Researcher: The target is lumazine-binding protein from Alphaproteobacteria, with this sequence: MDEEERAIHAVVETYVAGFNRGNKQLLLHALHPRFVSSGLVDGKLQWDSAEEFASFCAESAPDPDGPVPDWKMETLFISGQTAVVVVRDRWGNRQFHDSLILLKDKGRWQIVFKAFHGLG

The starting minibinder is: SRREQQERVVEDLLEEAEEYGDSGEEYYDVLIAAFNDEAGAYQLQEELSALMGREVDREEMKEILDLYLEAVQ

Here is the predicted structure of the unmutated complex.
């Protein structure tokens, strides 16, 4: 499955580049329109839409002109037109595990859900 | 033909724009942002190649985006 793995890798790279650069339109290319981001912040689950997450990134990106930070795909599981990916990525000086669910529709993989955990 | 393949892909992109709830012109901003970024362009190239049923290069990607823009204006 080199082709599907390659396509998913490209989507994750775009996602990481988008949120680190604060490029809202770029980030929206990687995200499904019905995307949700969720994770615990101060003990409370956050729920952000694609638009809410992309807008936050555009307002708050720590290094919008810098290179895309290194990231690592810890887990990849592909089942038909679905995929689960866990990535270790970085936002400024903070690292995260992002658990991502992707769907393939009309030849296109997009991230539909993110559950994140800060690695402190 | 090449032009017919490209026009069918543009129709697919117009359907994507409707899913975003944006005008076709607003979706063009998403497409062109990807085209102008190294990571985004690689993703877009994979996507357009899949829709075309063959590999497309950056020149043809731009042709497709130009046809899309023409269709929404």

All structures and binding outcomes discussed here are computed predictions, not laboratory measurements.

The first trial is A33V+D37Y+A50R. Binder Ala33 rests against target Gln25, Asp37 forms a salt bridge with target Arg21 and touches Leu26, and Ala50 has no steady partner. What happens?

Modeller: The variant is predicted to bind far worse than the start, which stays the running best. It has no reliable placement on the target, so contacts cannot show which enlarged side chain is responsible.

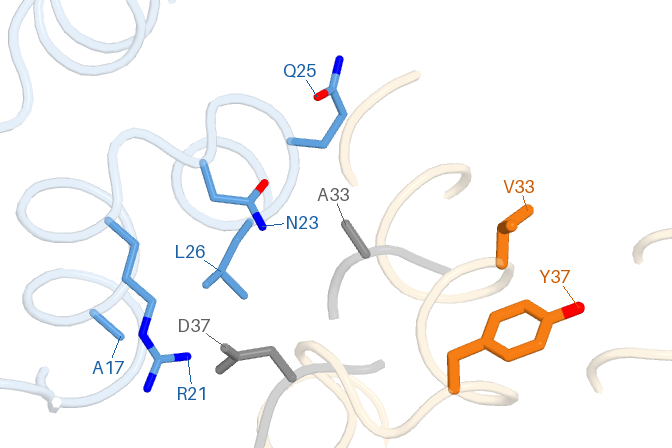
D37Y and A33V overlaid on the earlier pose near target Arg21, Gln25 and Leu26, with old side chains gray, new ones orange and target residues blue. Each close-up shows one of several predicted models, with close polar atoms joined by dashes; a bond that most other predictions lack is treated as absent in the text.

Researcher: What about D29E+D37Y+Q43M? Binder Asp29 grazes target Gln25, and Asp37 pairs with Arg21. Binder Gln43, in helix 3, lies against target Ala10, Val11 and His29, hydrogen bonding to Thr14 and the His29 backbone.

Modeller: These edits are predicted to diminish binding greatly. The bound arrangement is uncertain. Methionine cannot reproduce glutamine's hydrogen bonds, but nothing isolates that as the cause.

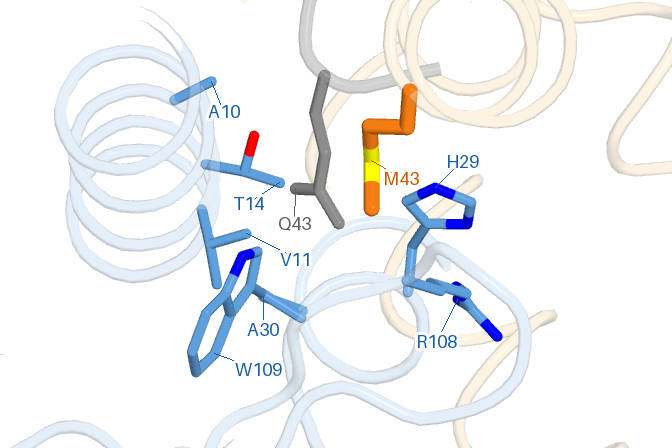
Q43M overlaid on the earlier pose near target Ala10, Val11, Thr14 and His29.

Researcher: D29R+D37Q+A50Y again replaces the binder aspartates beside target Gln25 and Arg21, along with the unengaged Ala50. How does it fare?

Modeller: It is predicted to bind much worse, also without a dependable pose. Removing negative charge near target Arg21 could contribute, though the three edits cannot be separated.

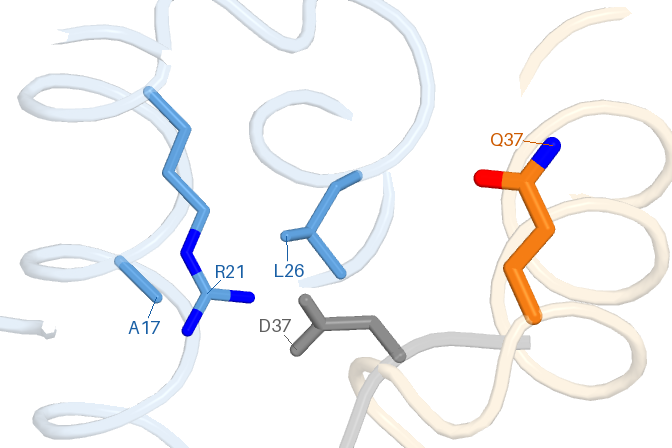
D37Q overlaid on the earlier pose near target Ala17, Arg21 and Leu26.

Researcher: Next is A34L+L51I. Binder Ala34, in helix 2, sits against target His29, while Leu51, in helix 3, makes no lasting contact.

Modeller: The pair is predicted to diminish binding sharply. Leu34 reaches target Leu26 as well as His29, and binder Glu46 gains a salt bridge to target Arg6. However, binder Gln43 loses its hold on target His29, and Tyr27 its hydrogen bond to target Arg108. Leucine may be too bulky here, displacing its neighbours.

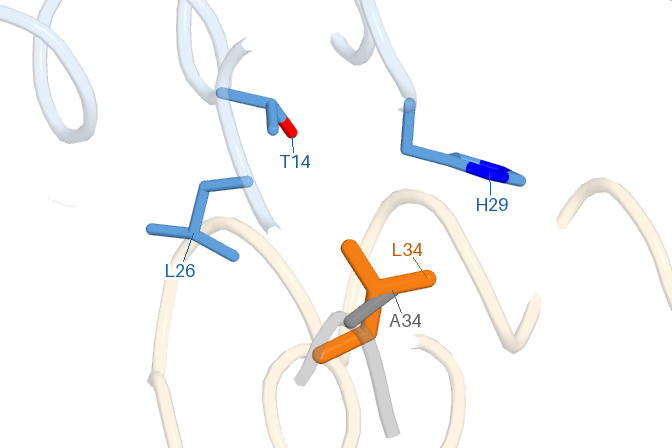
A34L beside target Thr14, Leu26 and His29.

Researcher: And D37Y+Q43A? That replaces the binder's loop aspartate, paired with target Arg21, and the glutamine bonded to target Thr14 and His29.

Modeller: This is predicted to boost binding, and both edits enter the running best. Tyr37 hydrogen bonds to target Glu13 and lies against Ala17, Arg21 and Leu26. Ala43 only skims the target, while the backbone hydrogen bond to target Thr14 passes from binder Ala39 to Gly40. Binder Tyr20 also gains a bond to the target's Leu31 backbone. Since D37Y appeared in two losing combinations, context matters: perhaps the small alanine lets helix 3 settle so the ring can cover that partly nonpolar patch.

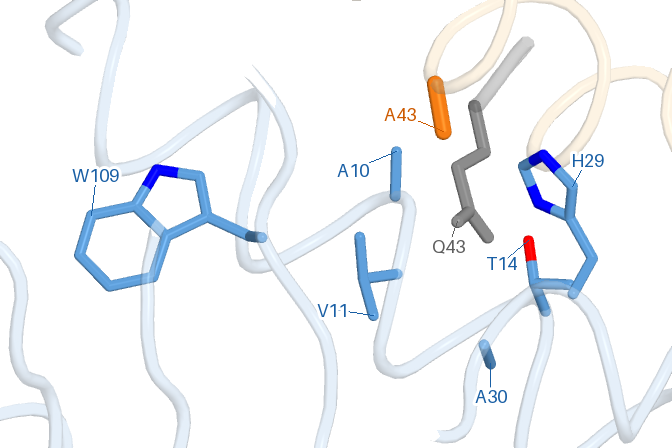
Q43A facing target Ala10, Val11, Thr14 and His29.

Researcher: E46V changes a glutamate in binder helix 3 that sits near the like charge of target Glu3. What follows?

Modeller: The design is predicted to bind worse, so Glu46 stays. Valine removes the repulsion but merely brushes target Gly107. Its branching next to the backbone suits helices poorly, which may outweigh the electrostatic relief.

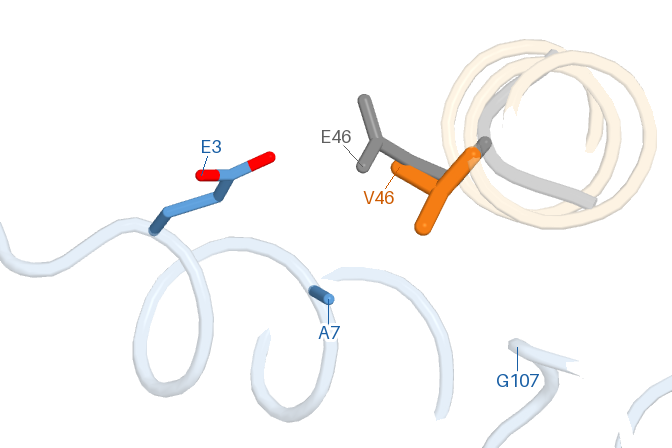
E46V near target Glu3, Ala7 and Gly107.

Researcher: In D29Y+E47T, binder Asp29 lightly touches target Gln25, and Glu47 lies along target Arg108, forming a salt bridge.

Modeller: Together they are predicted to diminish binding severely, and no trustworthy pose emerges. Threonine may be too short to engage Arg108, although the new tyrosine could also be responsible.

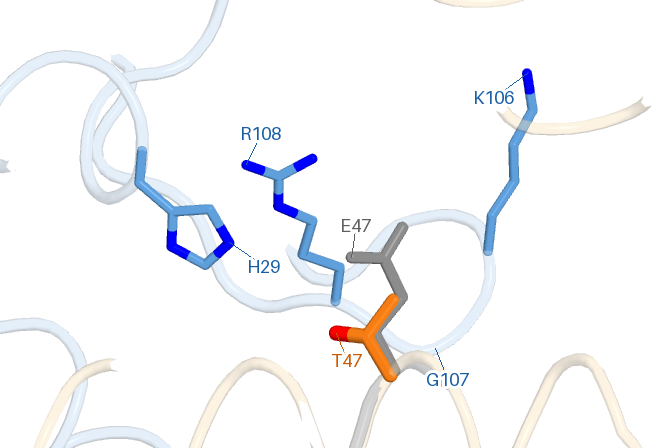
E47T overlaid on the earlier pose near target His29 and Arg108.

Researcher: How about E19D+E47Q+A50S? In the running best, binder Glu19 has faint contact with target Pro33 and Lys106, Glu47 pairs with Arg108, and Ala50 just reaches Gly107.

Modeller: This version is predicted to bind better, and all three edits carry forward. Asp19 settles against target Pro33. Gln47 still lies along target Arg108 and hydrogen bonds to it and to His29. Ser50 bonds to the target's Lys106 backbone and rests on Gly107. A negative charge at position 47 therefore seems dispensable, plausibly because an amide keeps the reach and can both donate and accept hydrogen bonds. The credit belongs to the set, though.

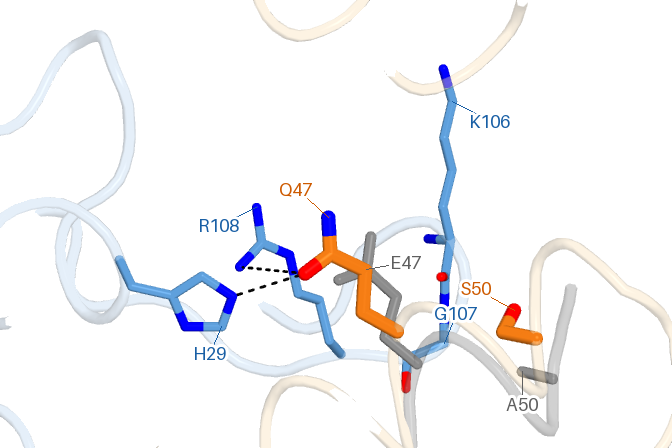
E47Q and A50S beside target His29, Lys106, Gly107 and Arg108.

Researcher: D22M alters a binder loop residue with no consistent target contact. Does it matter?

Modeller: It is predicted to boost binding and joins the running best. Met22 reaches target Leu28, although binder Tyr37 loses its contact with target Arg21, and Gln47 its hydrogen bond to Arg108. A flexible, nonpolar side chain probably shields that leucine from water in a way aspartate cannot.

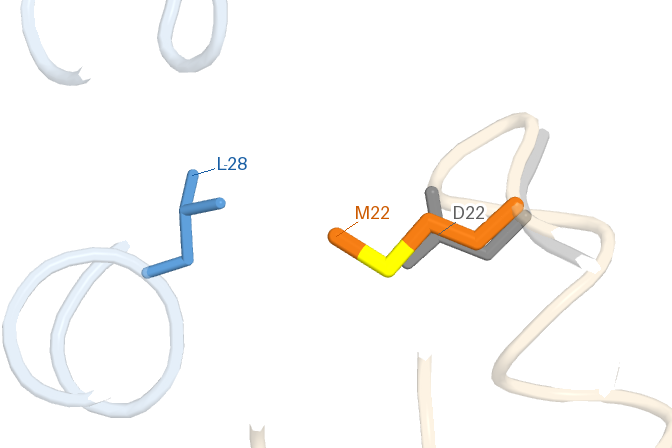
D22M beside target Leu28.

Researcher: Then A34L+A39R. Binder Ala34 touches target His29, and Ala39, in helix 3, fits against target Ala10 and Glu13.

Modeller: The variant is predicted to bind far worse. Leu34 again adds target Leu26, but Arg39 keeps only a glancing contact with Glu13, and binder Val30 and Ala33 lose target Leu28 and Leu26 respectively. Both trials containing A34L fare badly, suggesting limited room there, though neither tests it alone.

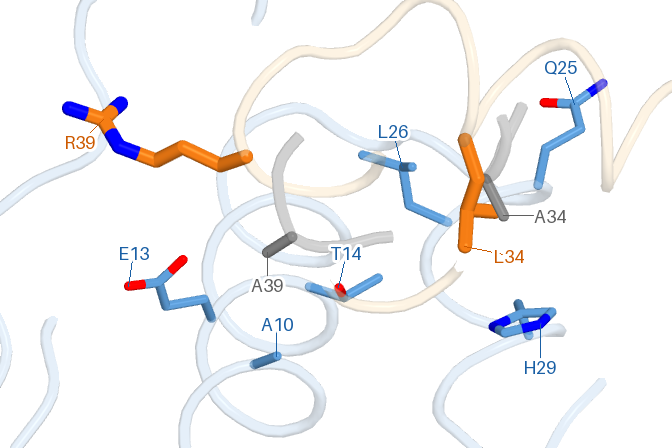
A34L and A39R near target Ala10, Glu13, Leu26 and His29.

Researcher: What of Y20I+D29G+L31I? Binder Tyr20, in helix 1, lies against target Pro33 and hydrogen bonds to Arg108, Gln110 and the target's Leu31 backbone. The binder's Asp29 and Leu31 only graze target Gln25 and His29.

Modeller: These are predicted to diminish binding greatly. Ile20 keeps the Pro33 contact but has no hydroxyl for those bonds, and binder Asp19 and Met22 lose their packing. That probably hurts, and glycine may also loosen helix 2.

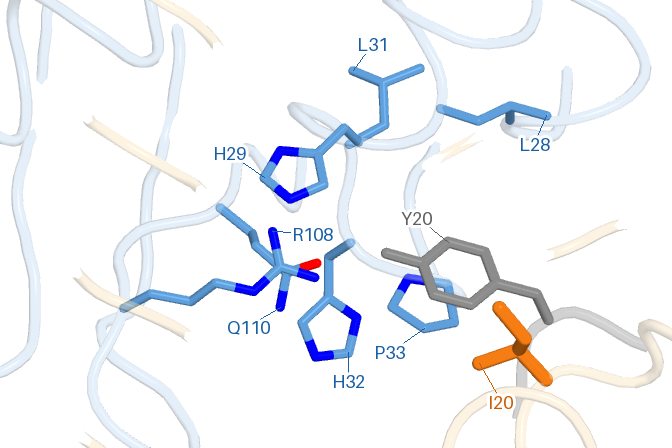
Y20I among target Leu31, Pro33, Arg108 and Gln110.

Researcher: Y27Q+D29S edits binder helix 2, where Tyr27 hydrogen bonds to target Arg108 and Asp29 brushes Gln25.

Modeller: That design is predicted to bind much worse. Gln27 finds no steady partner, and Ser29 remains marginal. Binder Tyr20 picks up target His32 but loses its bonds to target Leu31 and Gln110, so Tyr27 may help position the other tyrosine as well as holding Arg108.

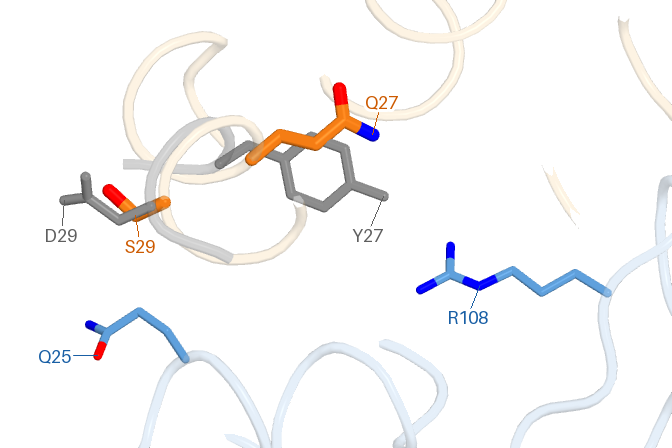
D29S and Y27Q near target Gln25 and Arg108.

Researcher: And Y20T+L44T+Q47M? Binder Tyr20 has its hydrogen bond network beside target Pro33, Leu44 skims target His29, and Gln47 bonds to that histidine while resting on Arg108.

Modeller: The combination is predicted to diminish binding steeply. Thr44 gains a hydrogen bond to target His29, but Thr20 and Met47 retain only packing, against Pro33 and Arg108. The new bond apparently cannot replace the polar contacts given up.

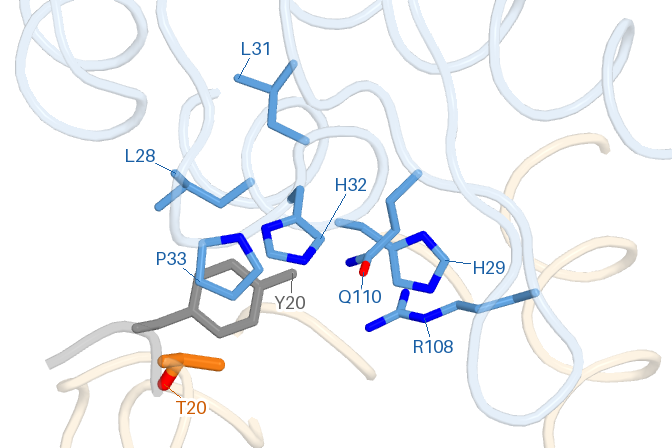
Y20T near target Leu31, Pro33, Arg108 and Gln110.

Researcher: L44F+E46R replaces the binder leucine at the edge of target His29 and the glutamate near target Glu3. What is the effect?

Modeller: Binding is predicted to stay about the same, so the running best stands. Arg46 forms a salt bridge with Glu3, while Phe44 still hardly meets His29. Meanwhile binder Met22 and Ser50 lose their packing and Gln47 its bond to His29, which may cancel the gain.

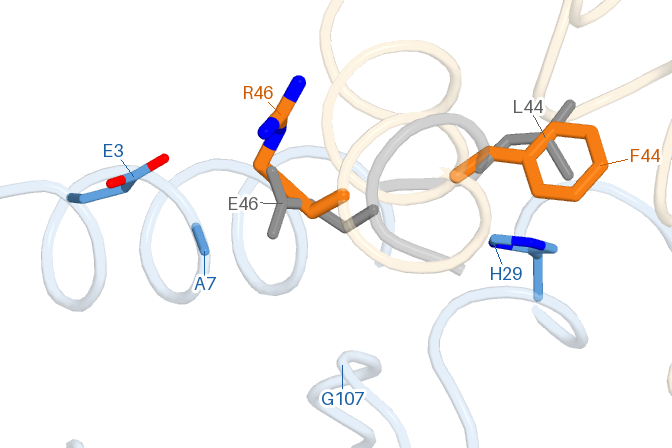
E46R and L44F near target Glu3 and His29.

Researcher: What does D29H do alone? Binder Asp29 has just its light contact with target Gln25.

Modeller: It is predicted to diminish binding. The histidine touches Gln25 just as lightly, and binder Met22 slips off target Leu28. The local contacts do not explain the loss.

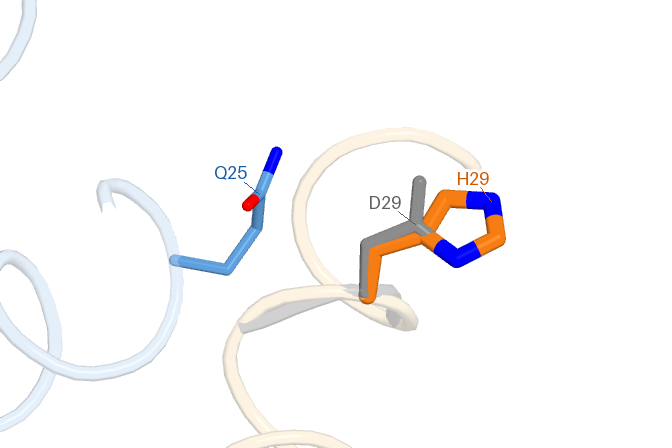
D29H beside target Gln25.

Researcher: Now D19N+L44P+E46P. Binder Asp19 rests on target Pro33, Leu44 grazes target His29, and Glu46 sits near Glu3.

Modeller: The result is predicted to bind far worse, with no credible placement. Prolines lack the backbone hydrogen a helix needs, so they probably disrupt helix 3. The effect of Asn19 cannot be separated.

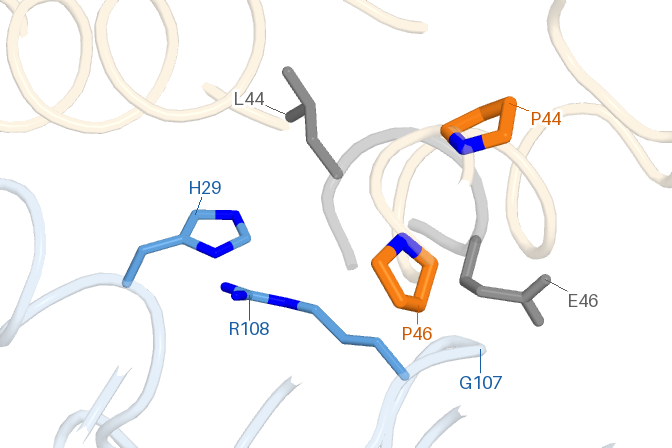
E46P and L44P overlaid on the earlier pose near target His29, Gly107 and Arg108.

Researcher: Y20T+Y42N changes binder Tyr20, bonded to target Leu31, Arg108 and Gln110, and Tyr42, which covers Arg6, Ala7 and Ala10 on a target helix.

Modeller: These edits are predicted to diminish binding heavily. Thr20 scarcely reaches target Pro33, Asn42 only brushes Ala10, and binder Tyr37 loses its bond to target Glu13. Short side chains seem unable to span the surfaces those rings cover.

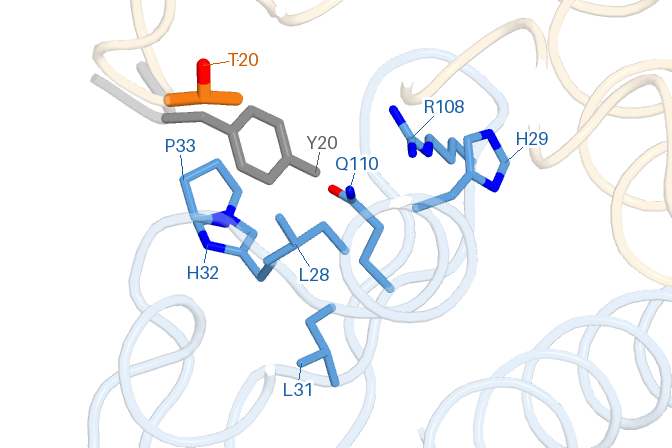
Y20T with target Leu31, His32, Pro33, Arg108 and Gln110.

Researcher: Which design is best overall?

Modeller: The one carrying E19D+D22M+D37Y+Q43A+E47Q+A50S, which is predicted to bind far better than the start and has a confidently modelled interface: SRREQQERVVEDLLEEAEDYGMSGEEYYDVLIAAFNYEAGAYALQEQLSSLMGREVDREEMKEILDLYLEAVQ

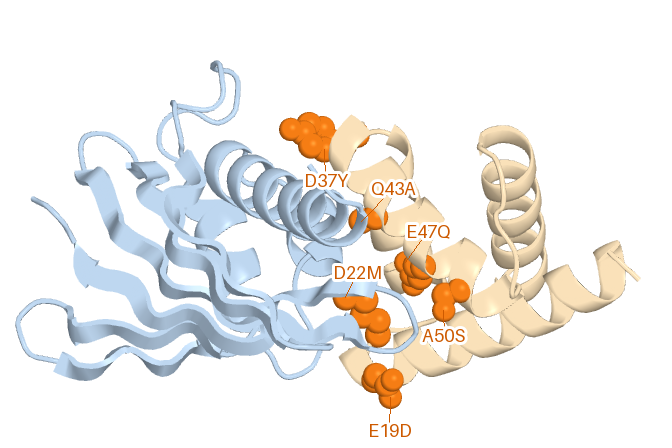
The whole final complex, with the target pale blue, the binder pale orange and side chains that differ from the start as orange spheres.

Researcher: What does this target want from a binder?

Modeller: The predictions favor tyrosines at binder positions 20, 27, 37 and 42. Tyr20 and Tyr27 supply hydrogen bonds around target Arg108, Tyr37 joins Glu13 to the patch at Ala17 and Leu26, and Tyr42 covers the helix around Ala7. Where the chains come close, they favor small binder residues: alanine at 33, 34, 39 and 43, with Gly40 offering its backbone to target Thr14. Binder Val30 adds packing across target Gln25, Leu28 and His29.

They also favor methionine at 22 against target Leu28, the only gain traced to a single edit, along with glutamine at 47 between target His29 and Arg108, aspartate at 19 by Pro33, and serine at 50 by Gly107.

They disfavor shortening the tyrosines, crowding positions 34 and 39, putting proline in helix 3 or valine at 46, and replacing binder Asp29, despite its slight contact. Most of these preferences come from combined edits, so they remain inferences. Overall, the predictions favor adding a contact only when the surrounding interface stays largely in place.